# Side-chain replacements in a minibinder against the Mop domain of ModC

The target is the Mop domain of the molybdenum import ATP-binding protein ModC from Aromatoleum aromaticum.

Target sequence: DSSILNVLPARVVSLDEADPGRTLVRLDVAGTALLARITRRSAAQLGIVPGRDVYAQVKGVALLR

Starting binder sequence: MLEQERFPLTRAGYEAAKARARERAAEFSVRELHASIDPDNNRPVIAVSFWNEDDPAGRPVFIDVNPEDLSPAFRRALRRFADIFRELIR

Modelled complex:
Amino acid sequence: DSSILNVLPARVVSLDEADPGRTLVRLDVAGTALLARITRRSAAQLGIVPGRDVYAQVKGVALLR
Amino acid sequence: MLEQERFPLTRAGYEAAKARARERAAEFSVRELHASIDPDNNRPVIAVSFWNEDDPAGRPVFIDVNPEDLSPAFRRALRRFADIFRELIR
């Protein structure tokens, strides 16, 4: 069950604290705003800061239905 | 740094993307094909991502996005792109 995923070029727009220990990352993907909820540790480890170019991976249930 | 090249989301585009990945095999250790969106025109594409695993400056940063956090329309569009790509790579 190798899932097909969409890998979309994105730019980090902002980060906000969502819950204790979690960060809400706003991404811009081709002019569309996407939100990713990740841990504060992950954001630090990945160097997620505004202006950073990253790749948004969208996979899971949608590809299996 | 990661490099990307984009190809039409069609059978011909898939064959060209594979050929290009082979052409650059001596230069990049990773050559990965994805369903993607062209940021310049929002069209669905096949993207080939090139990077070297041993080059820290070349490593991509991936962020997982929960499909439930997407608008329904955007989620439907991405599902369609992924389904087309899945059929191409059979």

All structures are computed models, and every effect on binding is predicted from them rather than measured.

## 1. Proline in place of Ala35

Proline in place of Ala35, in the binder's second strand, is predicted to be strongly advantageous. Alanine contributes only a backbone hydrogen bond with target Val7. Proline keeps that bond and also rests against target Ile4, Leu5 and Asn6. Its ring probably fills space that a methyl group leaves empty, and may steady the local backbone. This mutant becomes the parent sequence, the design on which subsequent replacements are made and judged.

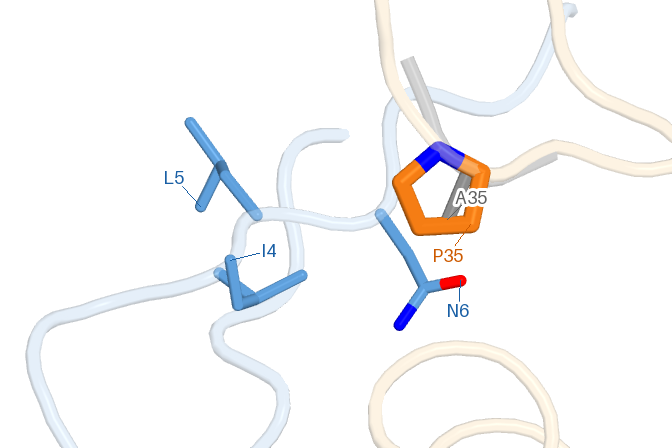
Proline (orange) in place of binder Ala35 (gray), with target Ile4, Leu5 and Asn6 in blue. Each close-up shows one of several predicted models, with close polar atoms joined by dashes; the discussion ignores those that don't recur across predictions.

## 2. Methionine in place of Leu2

Near the binder's amino terminus, methionine in place of Leu2 is predicted to be tolerated. Both side chains reach from this loop to target Tyr55, which suggests that either nonpolar shape can cover the aromatic ring. Contacts elsewhere shift without net benefit, and the parent sequence retains leucine.

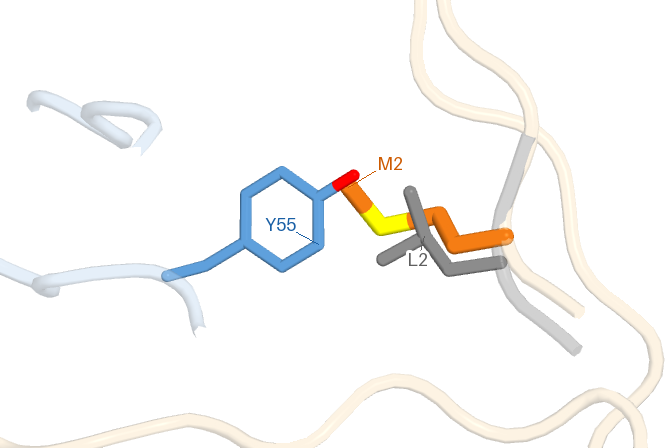
Methionine in place of binder Leu2, with target Tyr55.

## 3. Arginine in place of Pro67

The mutant with arginine in place of Pro67, in a binder loop, is predicted to be severely damaging to binding. Proline only grazes target Val58, Lys59 and Val61, whereas arginine hydrogen-bonds to the backbone of target Lys59 and Gly60 and lies against the latter. Elsewhere, however, binder Pro35 loses its contact with target Ile4 and its backbone bond with target Val7. Removing a rigid loop residue may change how the binder sits, at a cost that the new bonds cannot repay. Proline is kept.

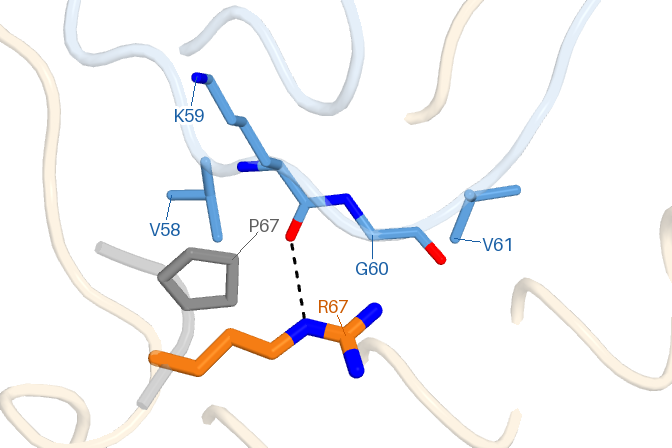
Arginine in place of binder Pro67, with target Val58, Lys59, Gly60 and Val61.

## 4. Leucine in place of Ala47

Leucine in place of Ala47, in the binder's third strand, is predicted to be advantageous. Alanine has no consistent contact with the target, while the longer leucine reaches target Pro9. The added nonpolar surface plausibly explains the gain, although binder Pro39 gives up its own contact with Pro9. Binder Gln4 also gains a hydrogen bond to target Tyr55. Leu47 joins Pro35 in the parent sequence.

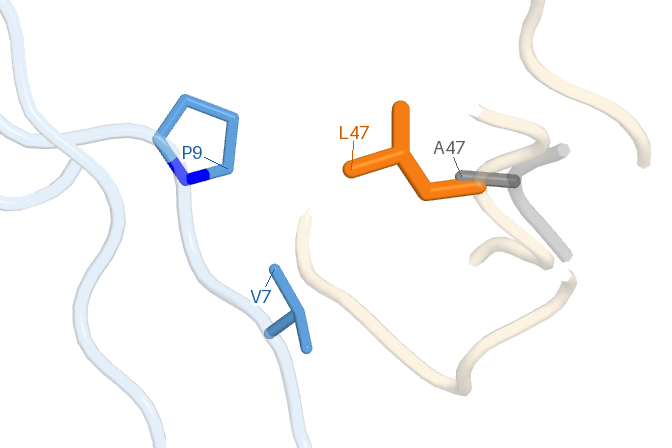
Leucine in place of binder Ala47, with target Val7 and Pro9.

## 5. Asparagine in place of Phe81

In the binder's second helix, asparagine in place of Phe81 is predicted to be neutral. Phenylalanine scarcely meets target Asn6, and asparagine forms a hydrogen bond to it. Such a bond may add little because both amides must give up bonds to water to make it. The replacement is not carried forward.

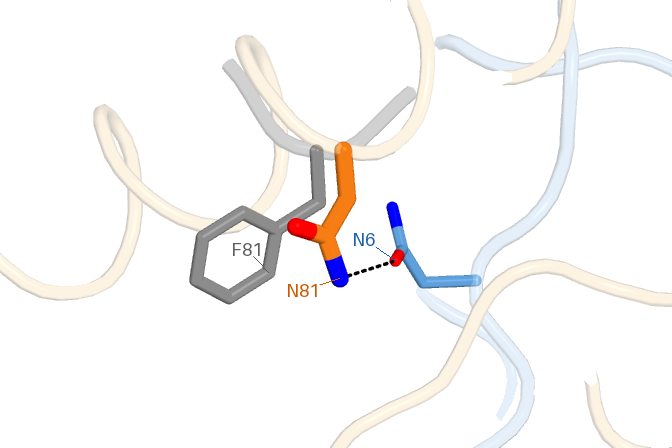
Asparagine in place of binder Phe81, with target Asn6.

## 6. Lysine in place of Leu2

Lysine in place of Leu2, in the binder's amino-terminal loop, is predicted to be highly damaging. Like leucine and methionine, lysine lies against target Tyr55, so the local contact does not explain the result. Its charge may suit this site poorly, but the clearer change is elsewhere: binder Pro35 loses target Ile4 and Asn6, along with its backbone bond to target Val7. The parent sequence is unchanged.

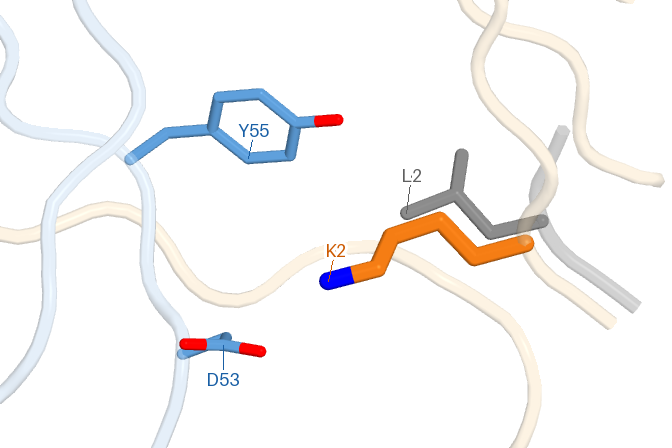
Lysine in place of binder Leu2, with target Asp53 and Tyr55.

## 7. Aspartate in place of Val61

A damaging effect is predicted for aspartate in place of Val61, in the binder's fourth strand. Valine touches target Leu46 and Val54 while its backbone pairs with target Tyr55. Aspartate preserves the pairing and the Val54 contact, but trades Leu46 for a salt bridge with target Arg52. The ion pair apparently fails to offset placing a charge on a largely nonpolar patch, and valine stays.

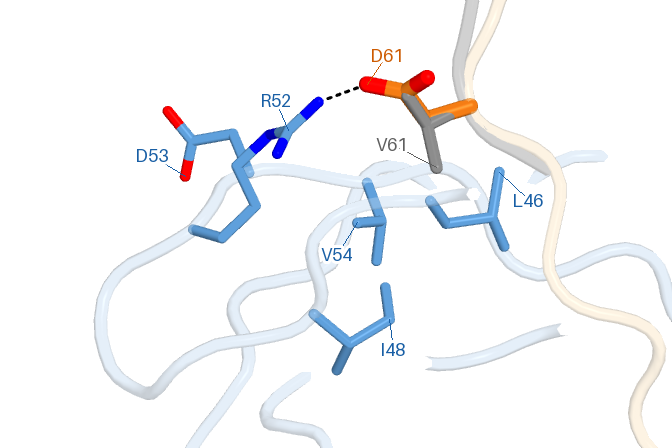
Aspartate in place of binder Val61, with target Leu46, Ile48, Arg52, Asp53 and Val54.

## 8. Isoleucine in place of Val61

At the same binder position, isoleucine in place of Val61 is predicted to be severely damaging. Isoleucine retains all of valine's contacts and adds one with target Arg52. Farther away, binder Leu2 and Gln4 stop packing against target Tyr55, and binder Pro35 loses target Ile4. One interpretation is that the site has no room for an extra carbon, so the binder shifts to accommodate it. Together with the aspartate mutant, this suggests that both size and polarity matter here. Valine again remains.

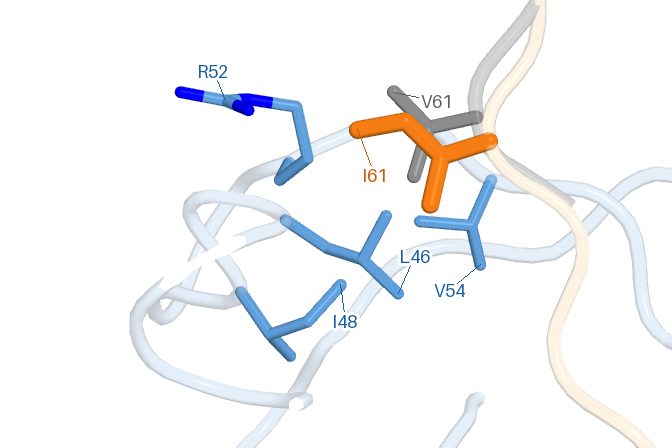
Isoleucine in place of binder Val61, with target Leu46, Ile48, Arg52 and Val54.

## 9. Asparagine in place of Phe62

Asparagine in place of Phe62, the next residue of the binder's fourth strand, is predicted to be tolerated. Phenylalanine lies against target Tyr55 and Gln57. Asparagine loses Tyr55 but still touches Gln57 and hydrogen-bonds to it, so a polar interaction seems to compensate for the aromatic one. The parent sequence keeps phenylalanine.

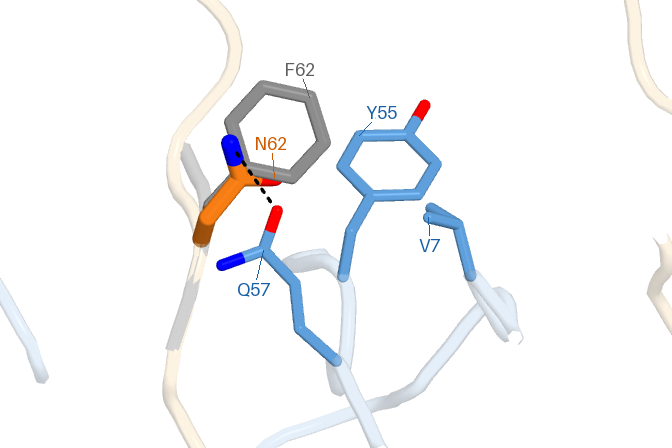
Asparagine in place of binder Phe62, with target Val7, Tyr55 and Gln57.

## 10. Isoleucine in place of Phe74

Little change is predicted with isoleucine in place of Phe74, in the binder's second helix. The aromatic ring spans target Leu8, Thr32 and Leu34, of which isoleucine reaches only Thr32. New contacts from binder Arg79 to target Gly60 and Val61 may balance the loss, or the ring may contribute less than its reach implies. Isoleucine is not adopted.

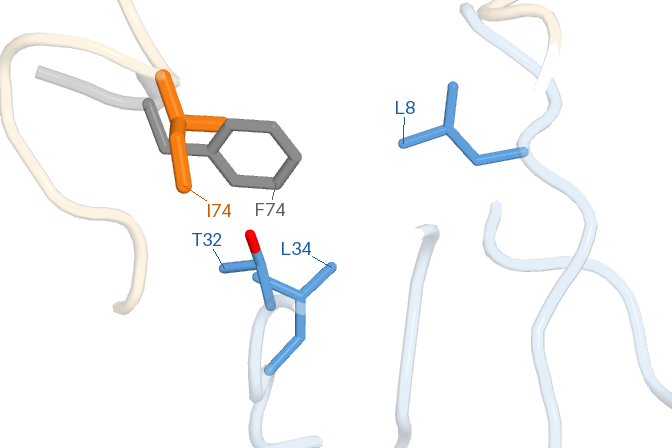
Isoleucine in place of binder Phe74, with target Leu8, Thr32 and Leu34.

## 11. Tyrosine in place of Phe62

Tyrosine in place of binder Phe62 is predicted to be tolerated. It preserves the ring's contacts with target Tyr55 and Gln57 and also touches target Val7. Neither that contact nor the added hydroxyl appears to bring a net advantage, and the parent sequence stands.

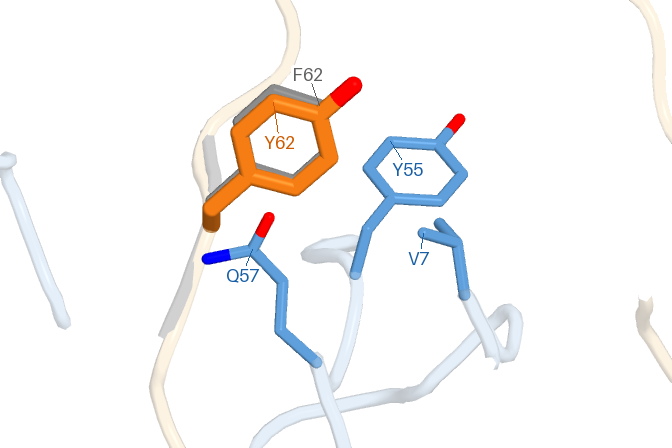
Tyrosine in place of binder Phe62, with target Val7, Tyr55 and Gln57.

## 12. Glutamine in place of Pro67

For glutamine in place of Pro67, in the loop after the binder's fourth strand, the predicted effect is neutral. In the current parent sequence proline touches target Leu63, whereas glutamine meets target Val61 and Leu64. Proline is thus not indispensable, and the damage predicted for arginine more likely reflects its charge or length than lost rigidity alone, although the two mutants have different parent sequences. Pro67 is retained.

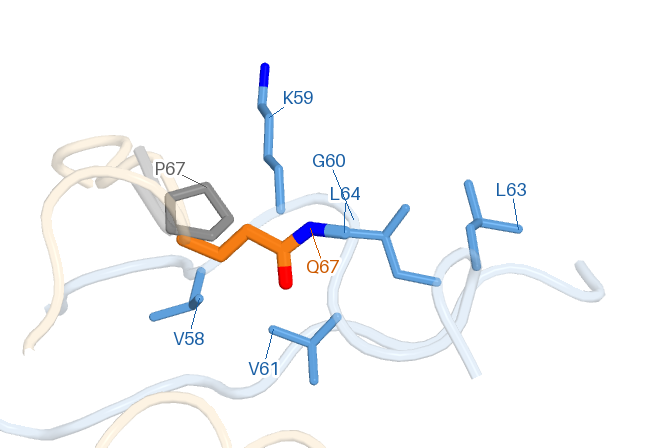
Glutamine in place of binder Pro67, with nearby target residues including Val61, Leu63 and Leu64.

## 13. Glutamine in place of Phe62

Glutamine in place of binder Phe62 is predicted to be tolerated. Like asparagine, it gives up target Tyr55 while touching and hydrogen-bonding to target Gln57. Adjacent side chains in a strand point to opposite faces of the sheet, which may explain why position 62 is permissive and position 61 is not. Phenylalanine stays in the parent sequence.

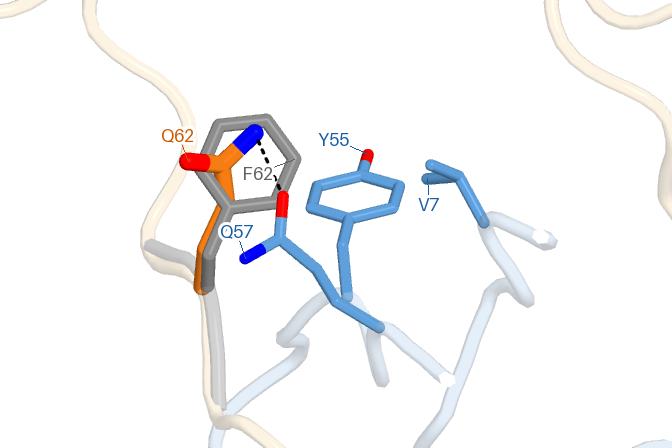
Glutamine in place of binder Phe62, with target Val7, Tyr55 and Gln57.

## 14. Leucine in place of Ser49

In the binder's third strand, leucine in place of Ser49 is predicted to be advantageous. Serine makes no lasting contact with the target, but leucine reaches target Tyr55, and nearby binder Leu47 now also touches target Val7 and Tyr55. Lying two residues apart, the leucines share one face of the strand and probably form a continuous nonpolar patch. The replacement is kept.

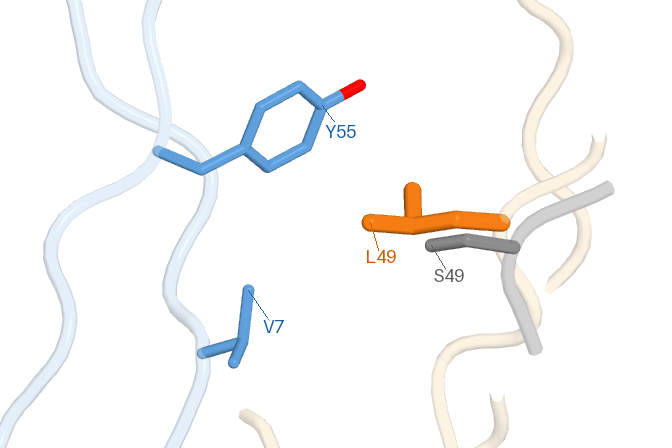
Leucine in place of binder Ser49, with target Val7 and Tyr55.

## The resulting design and the target's preferences

The best design of the series carries Pro35, Leu47 and Leu49. It is predicted to bind far better than the starting sequence, and its interface is modelled with confidence.

Final binder sequence: MLEQERFPLTRAGYEAAKARARERAAEFSVRELHPSIDPDNNRPVILVLFWNEDDPAGRPVFIDVNPEDLSPAFRRALRRFADIFRELIR

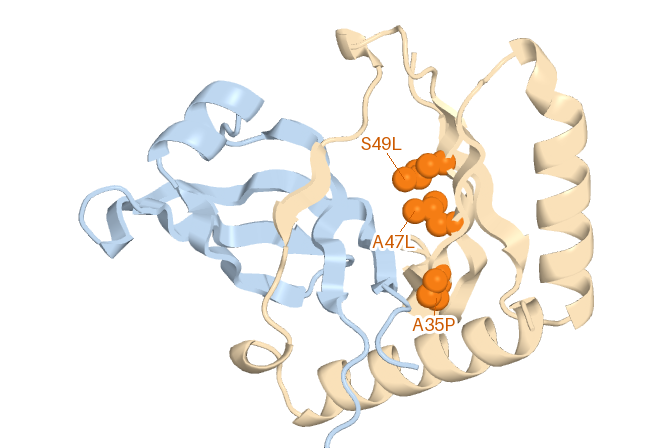
The final complex, with the target in pale blue, the binder in pale orange and the side chains that differ from the start as orange spheres.

The predictions favor a binder that pairs its backbone with two target strands: binder positions 35 and 36 bond to target Val7, and positions 61, 63 and 65 to target Tyr55 and Gln57. Nonpolar side chains surround these bonds. Binder Ile63 meets target Leu27, Ile48 and Val54, while binder Val65 and Leu78 meet target Val58, although no mutant tests these positions.

The favored additions are nonpolar side chains where small ones fall short of the target: proline at binder position 35, against target Ile4 to Asn6, and leucines at 47 and 49, over target Val7, Pro9 and Tyr55. Among the residues tried, binder position 61 does best with valine, and position 2 with leucine or methionine. Position 62 accepts aromatic or amide side chains, and positions 74 and 81 each tolerate the smaller residue tested.

The predictions disfavor lysine at binder position 2, arginine at 67, and aspartate or isoleucine at 61. A new hydrogen bond or salt bridge from the replaced side chain brings no predicted gain in this series, and the most damaging mutants all lose contacts at binder Pro35, so a replacement is best judged across the whole interface.